Interviewer: Which surface of the target does this nanobody cover?

Designer: The target is aspartate 1-decarboxylase from Gammaproteobacteria, and the modelled site spans a short helix, nearby strands and the loops around them. All structures and binding outcomes here are computed, not measured.

Interviewer: The target sequence is: MKRIFLSAKLHKVTTTAVELNYEGSCEIDGVLLDAAGIGAFEQIQIYNINNGNRFTTYTILGKDNSGIISVNGAAARKVNVGDVLIIAAYALYSEEELEGYAPRLCYVNNKNILTKISTGSKKSSLY

The starting nanobody, numbered sequentially rather than by an antibody scheme, is: QVQLVESGGGLVQPGGSLRLSCAASGFRFSFLYMTWVRQAPGKGPEWIATIFFRGSTRYADSTKGRFTISRDNAKNTLYLQMTSLKPEDTALYYCARDVLDTEGPSEFEYRGPGTQVTVSS

Predicted structure:
């Protein structure tokens, strides 16, 4: 049996741009994607803390160390520049994969620079 | 079991260079971010550099431009190339997984015993 578990989270990132006329996507600083283990074109869920909007999109690779978080396409109507977002990725896990389950929980400052990366593996065991 | 073993430390003159290695075993090295930390006598741990899973890097300001972190996923090895060494770089250097510079001492649960670097005339 495979189960859907959180694989990664970018917690409280600040939106730096909204681009209505671009293809639907979210451009994210490459260091943040690398730290979270989220690939380019990977599906993400975005939760907007400022207004409660939630939507699904995919990532595109932003410039490393730029702090960019740009919400593109129709989803740009759900986000304003400066809004604080939770960006989550989910994956299918087998029971065997869950034995080493360690989601990447990434925290940033107000310039979207990593300040902490944590996992749930120390507090959770599925052995 | 998770093991991290550092090597390459030693005594070096100011202005010199060293390359530290950290051999990893017991986990999927390529799936984890890796960090170098140093600790001088009587001081708390100091974050040096982190390399992420696909090679993105972040460096502490104190070592900007002098130290280079790298990884060889085929050999399960993390490296720190140090150049232009100064006496204030004297410390125990250790590698860690799952640790970033803003985390407290308990966040070093998965670290090696360290390798000593001494910079003096």
């Amino acid at each position: 049996m495979k189960r859907i578990f959180l694989s990664a989270k970018l917690h409280k990132v600040t939106t730096t741009a909204v681009e209505l006329n671009y293809e639907g996507s979210c451009e994210i600083d490459g260091v943040l994607l690398d730290a979270a283990g989220i690939g380019a074109f990977e599906q993400i869920q975005i939760y907007n803390i400022n207004n409660g909007n939630r939507f699904t999109t995919y990532t595109i690779l932003g410039k490393d160390n730029s702090g960019i978080i740009s919400v593109n396409g129709a989803a740009a109507r759900k986000v304003n520049v400066g809004d604080v977002l939770i960006i989550a990725a989910y994956a299918l896990y087998s029971e065997e994969e869950l034995e080493g389950y360690a989601p990447r929980l990434c925290y940033v400052n107000n310039k979207n620079i990593l300040t902490k990366i944590s996992t749930g593996s120390k507090k959770s065991s599925l052995y | 079991q998770v093991q991290l073993v550092e090597s390459g430390g030693g005594l070096v003159q100011p202005g010199g260079s060293l390359r530290l290695s950290c051999a990893a075993s017991g986990f999927r090295f390529s799936f984890l971010y890796m960090t170098w930390v140093r600790q001088a006598p009587g001081k708390g741990p100091e974050w040096i550099a982190t390399i992420f899973f696909r090679g993105s890097t972040r460096y502490a300001d104190s070592t900007k431009g002098r130290f280079t972190i790298s990884r060889d996923n085929a050999k399960n090895t993390l490296y720190l190339q140090m150049t232009s060494l100064k006496p204030e770089d004297t410390a125990l250097y250790y590698c860690a997984r799952d640790v970033l510079d803003t985390e407290g001492p308990s966040e070093f649960e998965y670290r090696g015993p360290g390798t000593q670097v001494t910079v003096s005339s």

Each design is compared with its parent, the best so far. Should I prioritize R54Y when choosing which binders to make?

Designer: No, predicted binding falls. This CDR2 mutation trades a positive charge for an aromatic ring, but neither design settles into a reliable pose, so contacts cannot explain the drop.

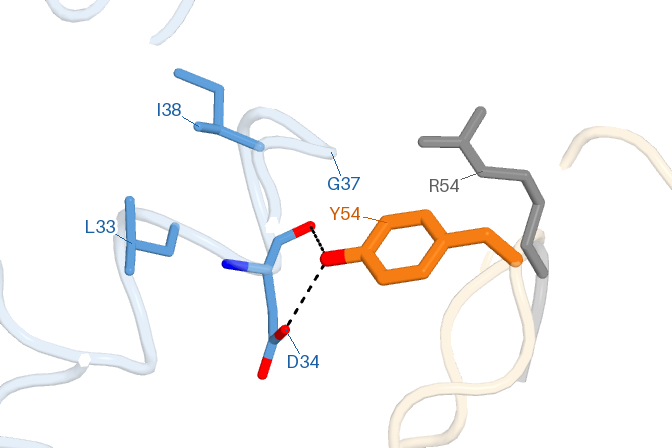
R54Y near target L33, D34 and I38, with the old binder laid onto the new pose, the old side chain gray, the new one orange and target residues blue. Only one of the repeated predictions is pictured each time, with dashes for its possible hydrogen bonds; only those that persist from model to model count as bonds in the text.

Interviewer: How does T102N affect recognition of the target?

Designer: Predicted recognition looks essentially the same. One small polar residue replaces another in CDR3, and the binder's placement remains uncertain. The starting design stays the parent.

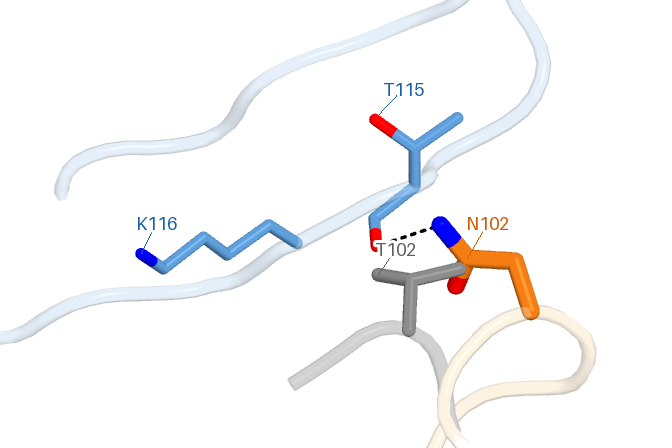
T102N beside target T115 and K116.

Interviewer: Is binding diminished in the F53V variant?

Designer: No, predicted binding is greatly enhanced, and this becomes the parent. A defined pose appears, with the backbone of V53 in CDR2 hydrogen bonding to target D34. Since that bond does not involve valine's side chain, the gain may come from removing a ring too bulky to let the loop approach the helix.

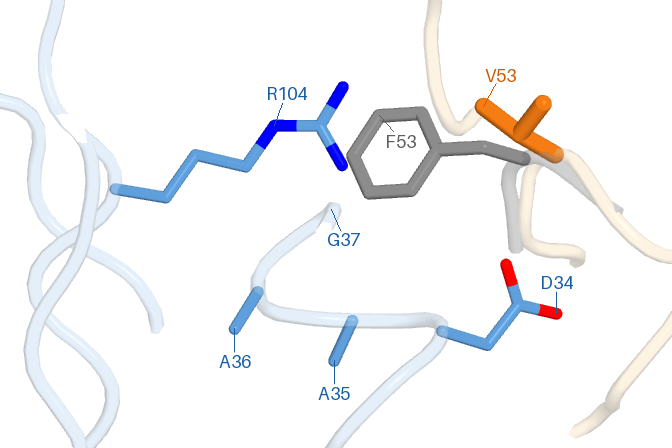
F53V with target D34, A35 and R104.

Interviewer: Is F31D beneficial, detrimental or neutral?

Designer: Beneficial in the prediction, and it is carried forward. Either residue at this CDR1 position bonds through its backbone to target R104, while binder R54 loses a salt bridge to target D34. Aspartate may complement the positive charge of R104, but the contacts alone don't explain the gain.

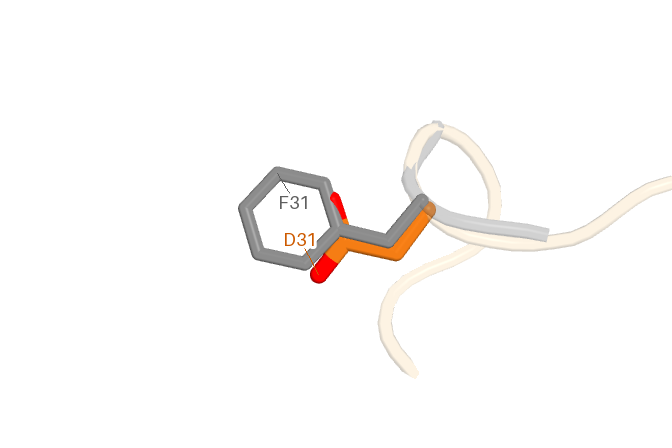
F31D, with no target residue close enough to draw.

Interviewer: What does R28T do to affinity?

Designer: It has no discernible effect on predicted affinity and is not kept. Neither arginine nor threonine at this CDR1 position makes lasting contact with the target.

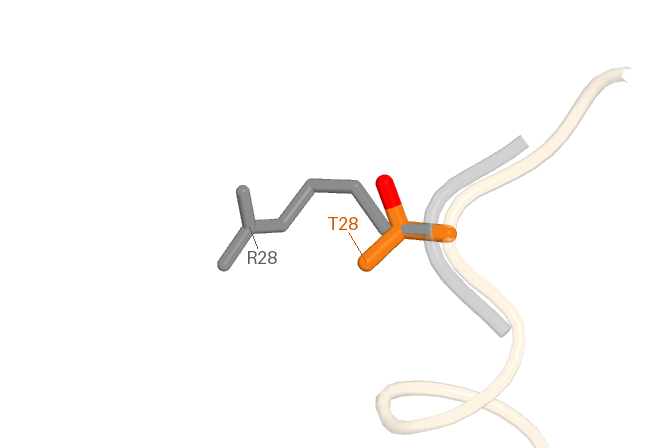
R28T, with no target residue near enough to show.

Interviewer: Is the effect of F52L positive, negative or null?

Designer: Negative for modelled affinity. F52 in CDR2 lies against target D34 and A35 on the helix and also reaches L114 and I117. Leucine keeps only the helix contacts, suggesting that being hydrophobic is not enough to span this patch.

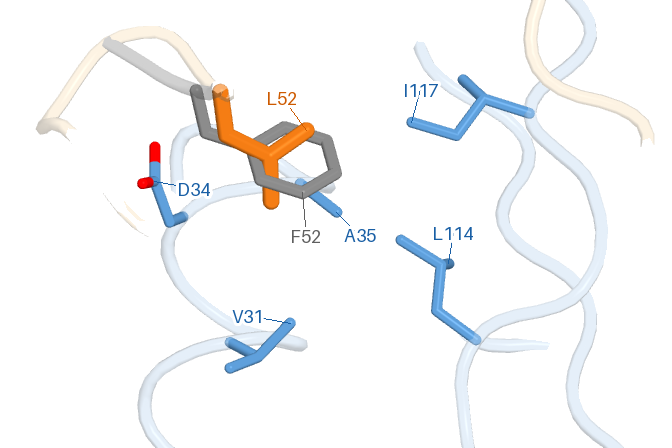
F52L among target D34, A35, L114 and I117.

Interviewer: Should I prioritize F52V?

Designer: No, expected binding falls sharply. The model can no longer place the binder with confidence. Valine is probably too short to link the target helix with L114 and I117 as phenylalanine does.

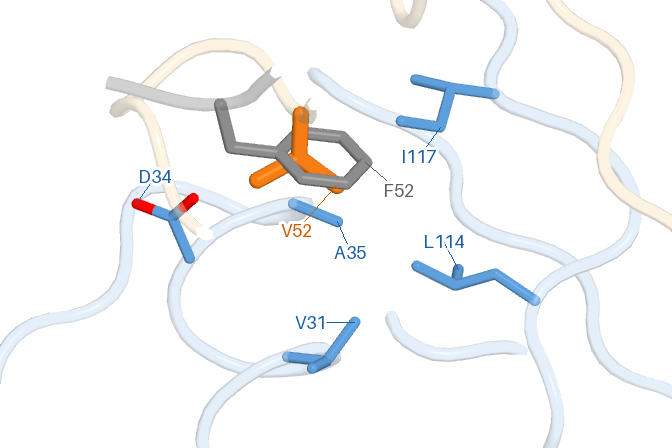
F52V with target D34, A35, L114 and I117.

Interviewer: What happens to recognition with L100S?

Designer: Predicted recognition suffers badly. L100 in CDR3 rests against target T115, K116 and I117, and shares a backbone-to-backbone hydrogen bond with I117. Serine only grazes target T119, and binder D101 loses contact with K116. Leucine's nonpolar bulk likely holds the loop against the strand.

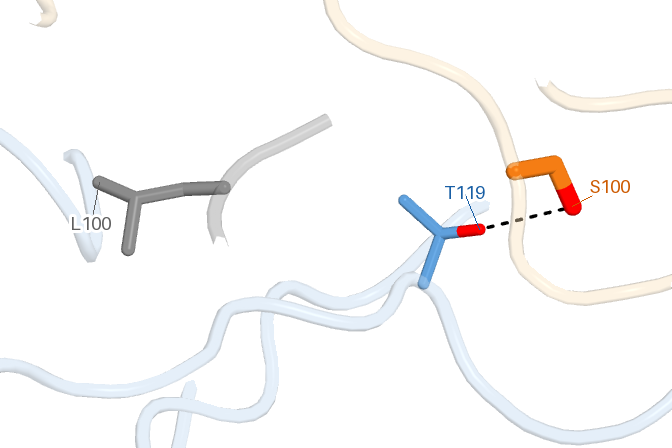
L100S near target T119, with the old binder laid onto the new pose.

Interviewer: Does F52N diminish binding?

Designer: Yes, severely, in the prediction. No dependable pose remains. A small polar amide seems a poor replacement for a ring that covers the nonpolar target residues A35, L114 and I117.

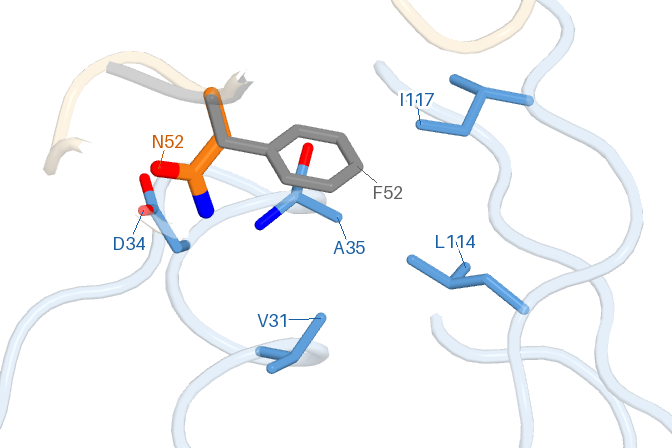
F52N laid onto the parent's pose, near target A35, L114 and I117.

Interviewer: Which label fits F52Y: beneficial, detrimental or neutral?

Designer: Strongly detrimental to computed binding. Tyrosine keeps target D34, A35 and L114 but exchanges I117 for V31. Binder S56 gains a hydrogen bond to target D64, while binder R58 comes off V31. The added hydroxyl may be hard to accommodate in this largely nonpolar patch, displacing the ring.

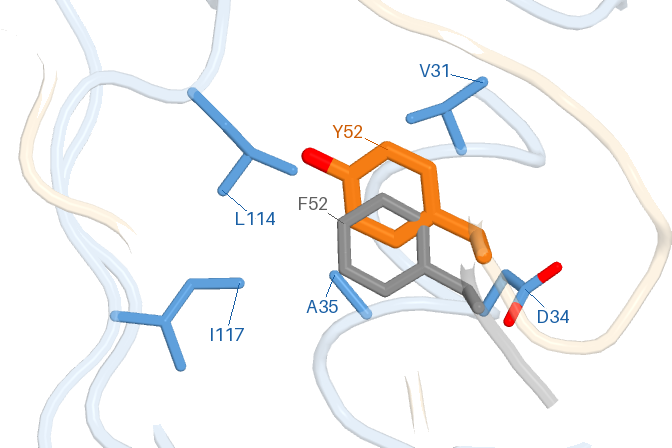
F52Y among target V31, D34, A35, L114 and I117.

Interviewer: How would you evaluate F52S for affinity?

Designer: Predicted affinity decreases steeply. The binder has no well-defined position, presumably because a tiny polar side chain replaces almost none of the surface that phenylalanine buries.

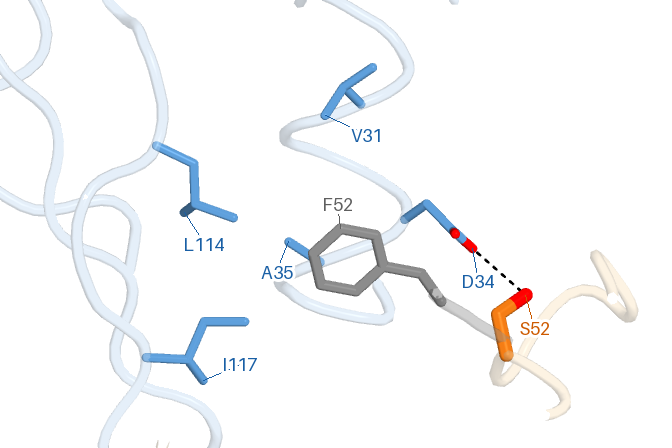
F52S with target D34, A35, L114 and I117.

Interviewer: Is S56H positive, negative or null?

Designer: Null for predicted affinity, so the parent stays. S56 in CDR2 touches target V31 and D34, bonding to D34 through both backbone and side chain. Histidine preserves these contacts and adds a hydrogen bond to target D64. Binder R54 regains its salt bridge to D34, but binder R58 leaves V31, so gains and losses may cancel.

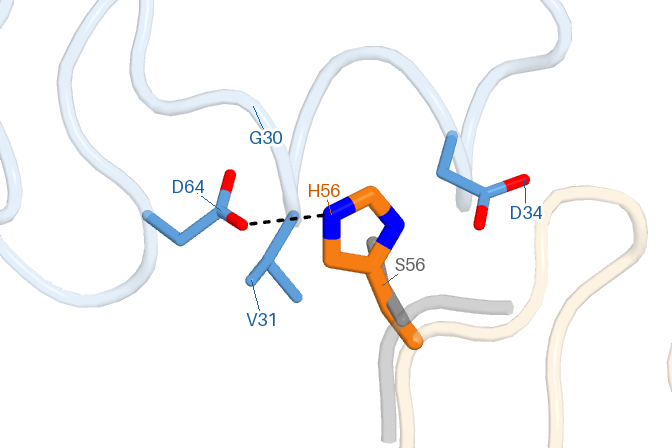
S56H beside target V31, D34 and D64.

Interviewer: Does D101I deserve priority?

Designer: No, modelled binding falls a long way. D101 in CDR3 lies against target K116, where its negative charge probably suits the lysine. Isoleucine finds no stable contact, and backbone hydrogen bonds vanish between binder L100 and target I117 and between binder T102 and target T115. Aspartate appears to keep its neighbours aligned with the strand.

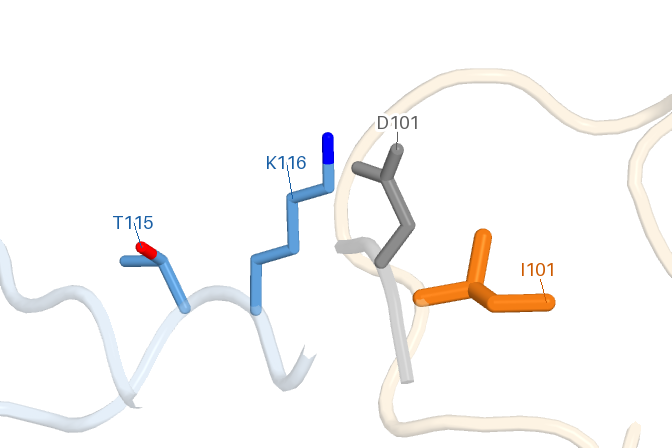
D101I beside target T115 and K116.

Interviewer: Could you help me understand how S56R affects recognition?

Designer: Recognition is predicted to suffer. Arginine adds a salt bridge to target D64 and a hydrogen bond to the backbone of target G30, but gives up serine's side-chain bond to D34. Histidine keeps that bond and is tolerated, so it may matter more than the additions.

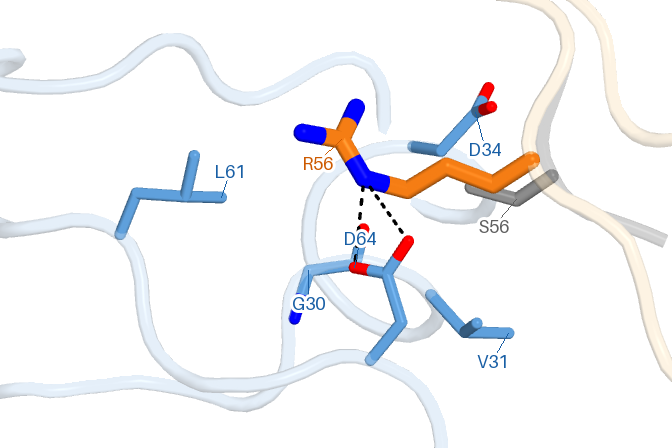
S56R with target G30, V31, D34 and D64.

Interviewer: Is binding diminished with R58Q?

Designer: No, computed binding is enhanced, and this design becomes the parent. Arginine at this CDR2 position leans on target V31, whereas glutamine sits against target L114 and hydrogen bonds to its backbone. Binder S56 also gains a bond to target D64. The shorter, neutral amide plausibly fits that exposed backbone better.

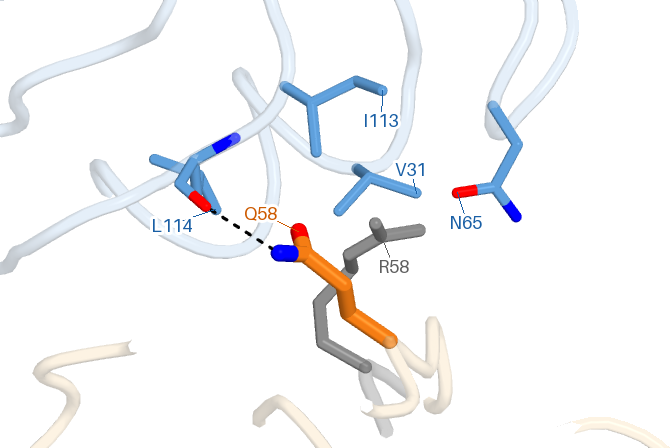
R58Q near target V31, N65, I113 and L114.

Interviewer: Would you call R54K beneficial, detrimental or neutral?

Designer: Neutral in the prediction, so arginine stays. Both residues lie against target D34 and bond to it through their backbone. Lysine lacks arginine's hydrogen bond to the backbone of target I38, which therefore seems dispensable.

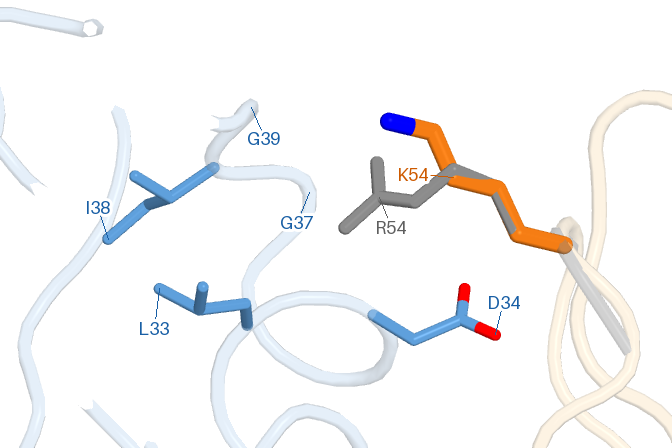
R54K beside target D34 and I38.

Interviewer: What is the effect of R54S on affinity?

Designer: Expected affinity decreases greatly. Serine hydrogen bonds to target D34 but loses the packing there and the bond to I38, and the pose shifts. Binder F52 leaves target I117, binder G55 loses its backbone bond to D34, and binder S56 leaves target V31. Given that lysine is tolerated, a long, positive side chain probably steadies the loop over D34.

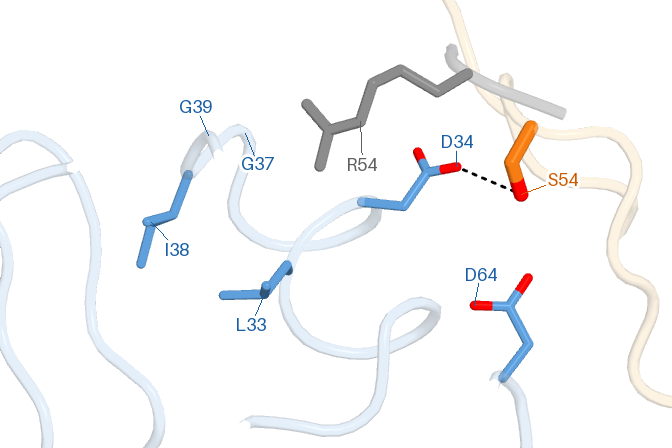
R54S with target D34, I38 and D64.

Interviewer: Is the effect of F52H positive, negative or null?

Designer: Negative for predicted affinity. Histidine keeps target D34 and A35 but loses V31, L114 and I117, and binder S56 loses its bond to target D64. A smaller, more polar ring apparently cannot cover the hydrophobic patch.

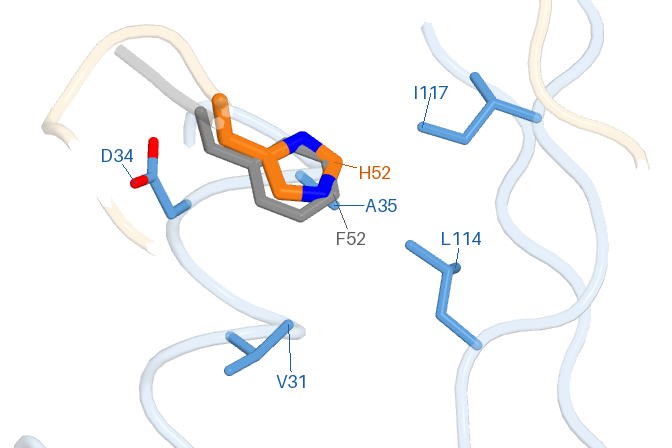
F52H among target V31, D34, A35, L114 and I117.

Interviewer: Which design is best overall?

Designer: The one carrying F31D, F53V and R58Q, which has a confidently modelled interface and is predicted to bind far better than the start. Its sequence is: QVQLVESGGGLVQPGGSLRLSCAASGFRFSDLYMTWVRQAPGKGPEWIATIFVRGSTQYADSTKGRFTISRDNAKNTLYLQMTSLKPEDTALYYCARDVLDTEGPSEFEYRGPGTQVTVSS

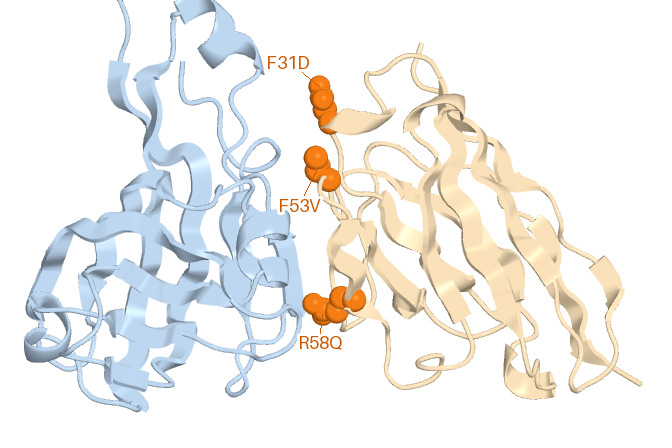
The whole final complex, with the target pale blue, the binder pale orange and the side chains of F31D, F53V and R58Q as orange spheres.

Interviewer: What does this target want from a binder?

Designer: The predictions favor a CDR2 that wraps target D34 in backbone hydrogen bonds from binder positions 53 to 56. That goes with valine rather than phenylalanine at 53, a long positive side chain at 54, and serine or histidine at 56 to bond with D34. Binder position 52 needs phenylalanine to bridge the helix and target L114 and I117, as every replacement tried does worse. Glutamine at 58 reaches the backbone of L114, and aspartate is preferred to phenylalanine at binder position 31, for less clear reasons.

In CDR3, they favor leucine at 100 and aspartate at 101, which appear to hold the binder's backbone, including T102, along target T115 to I117. They argue against serine at 54 or 100, isoleucine at 101 and arginine at 56, and against assuming that an added hydrogen bond or salt bridge makes up for disturbing the existing fit.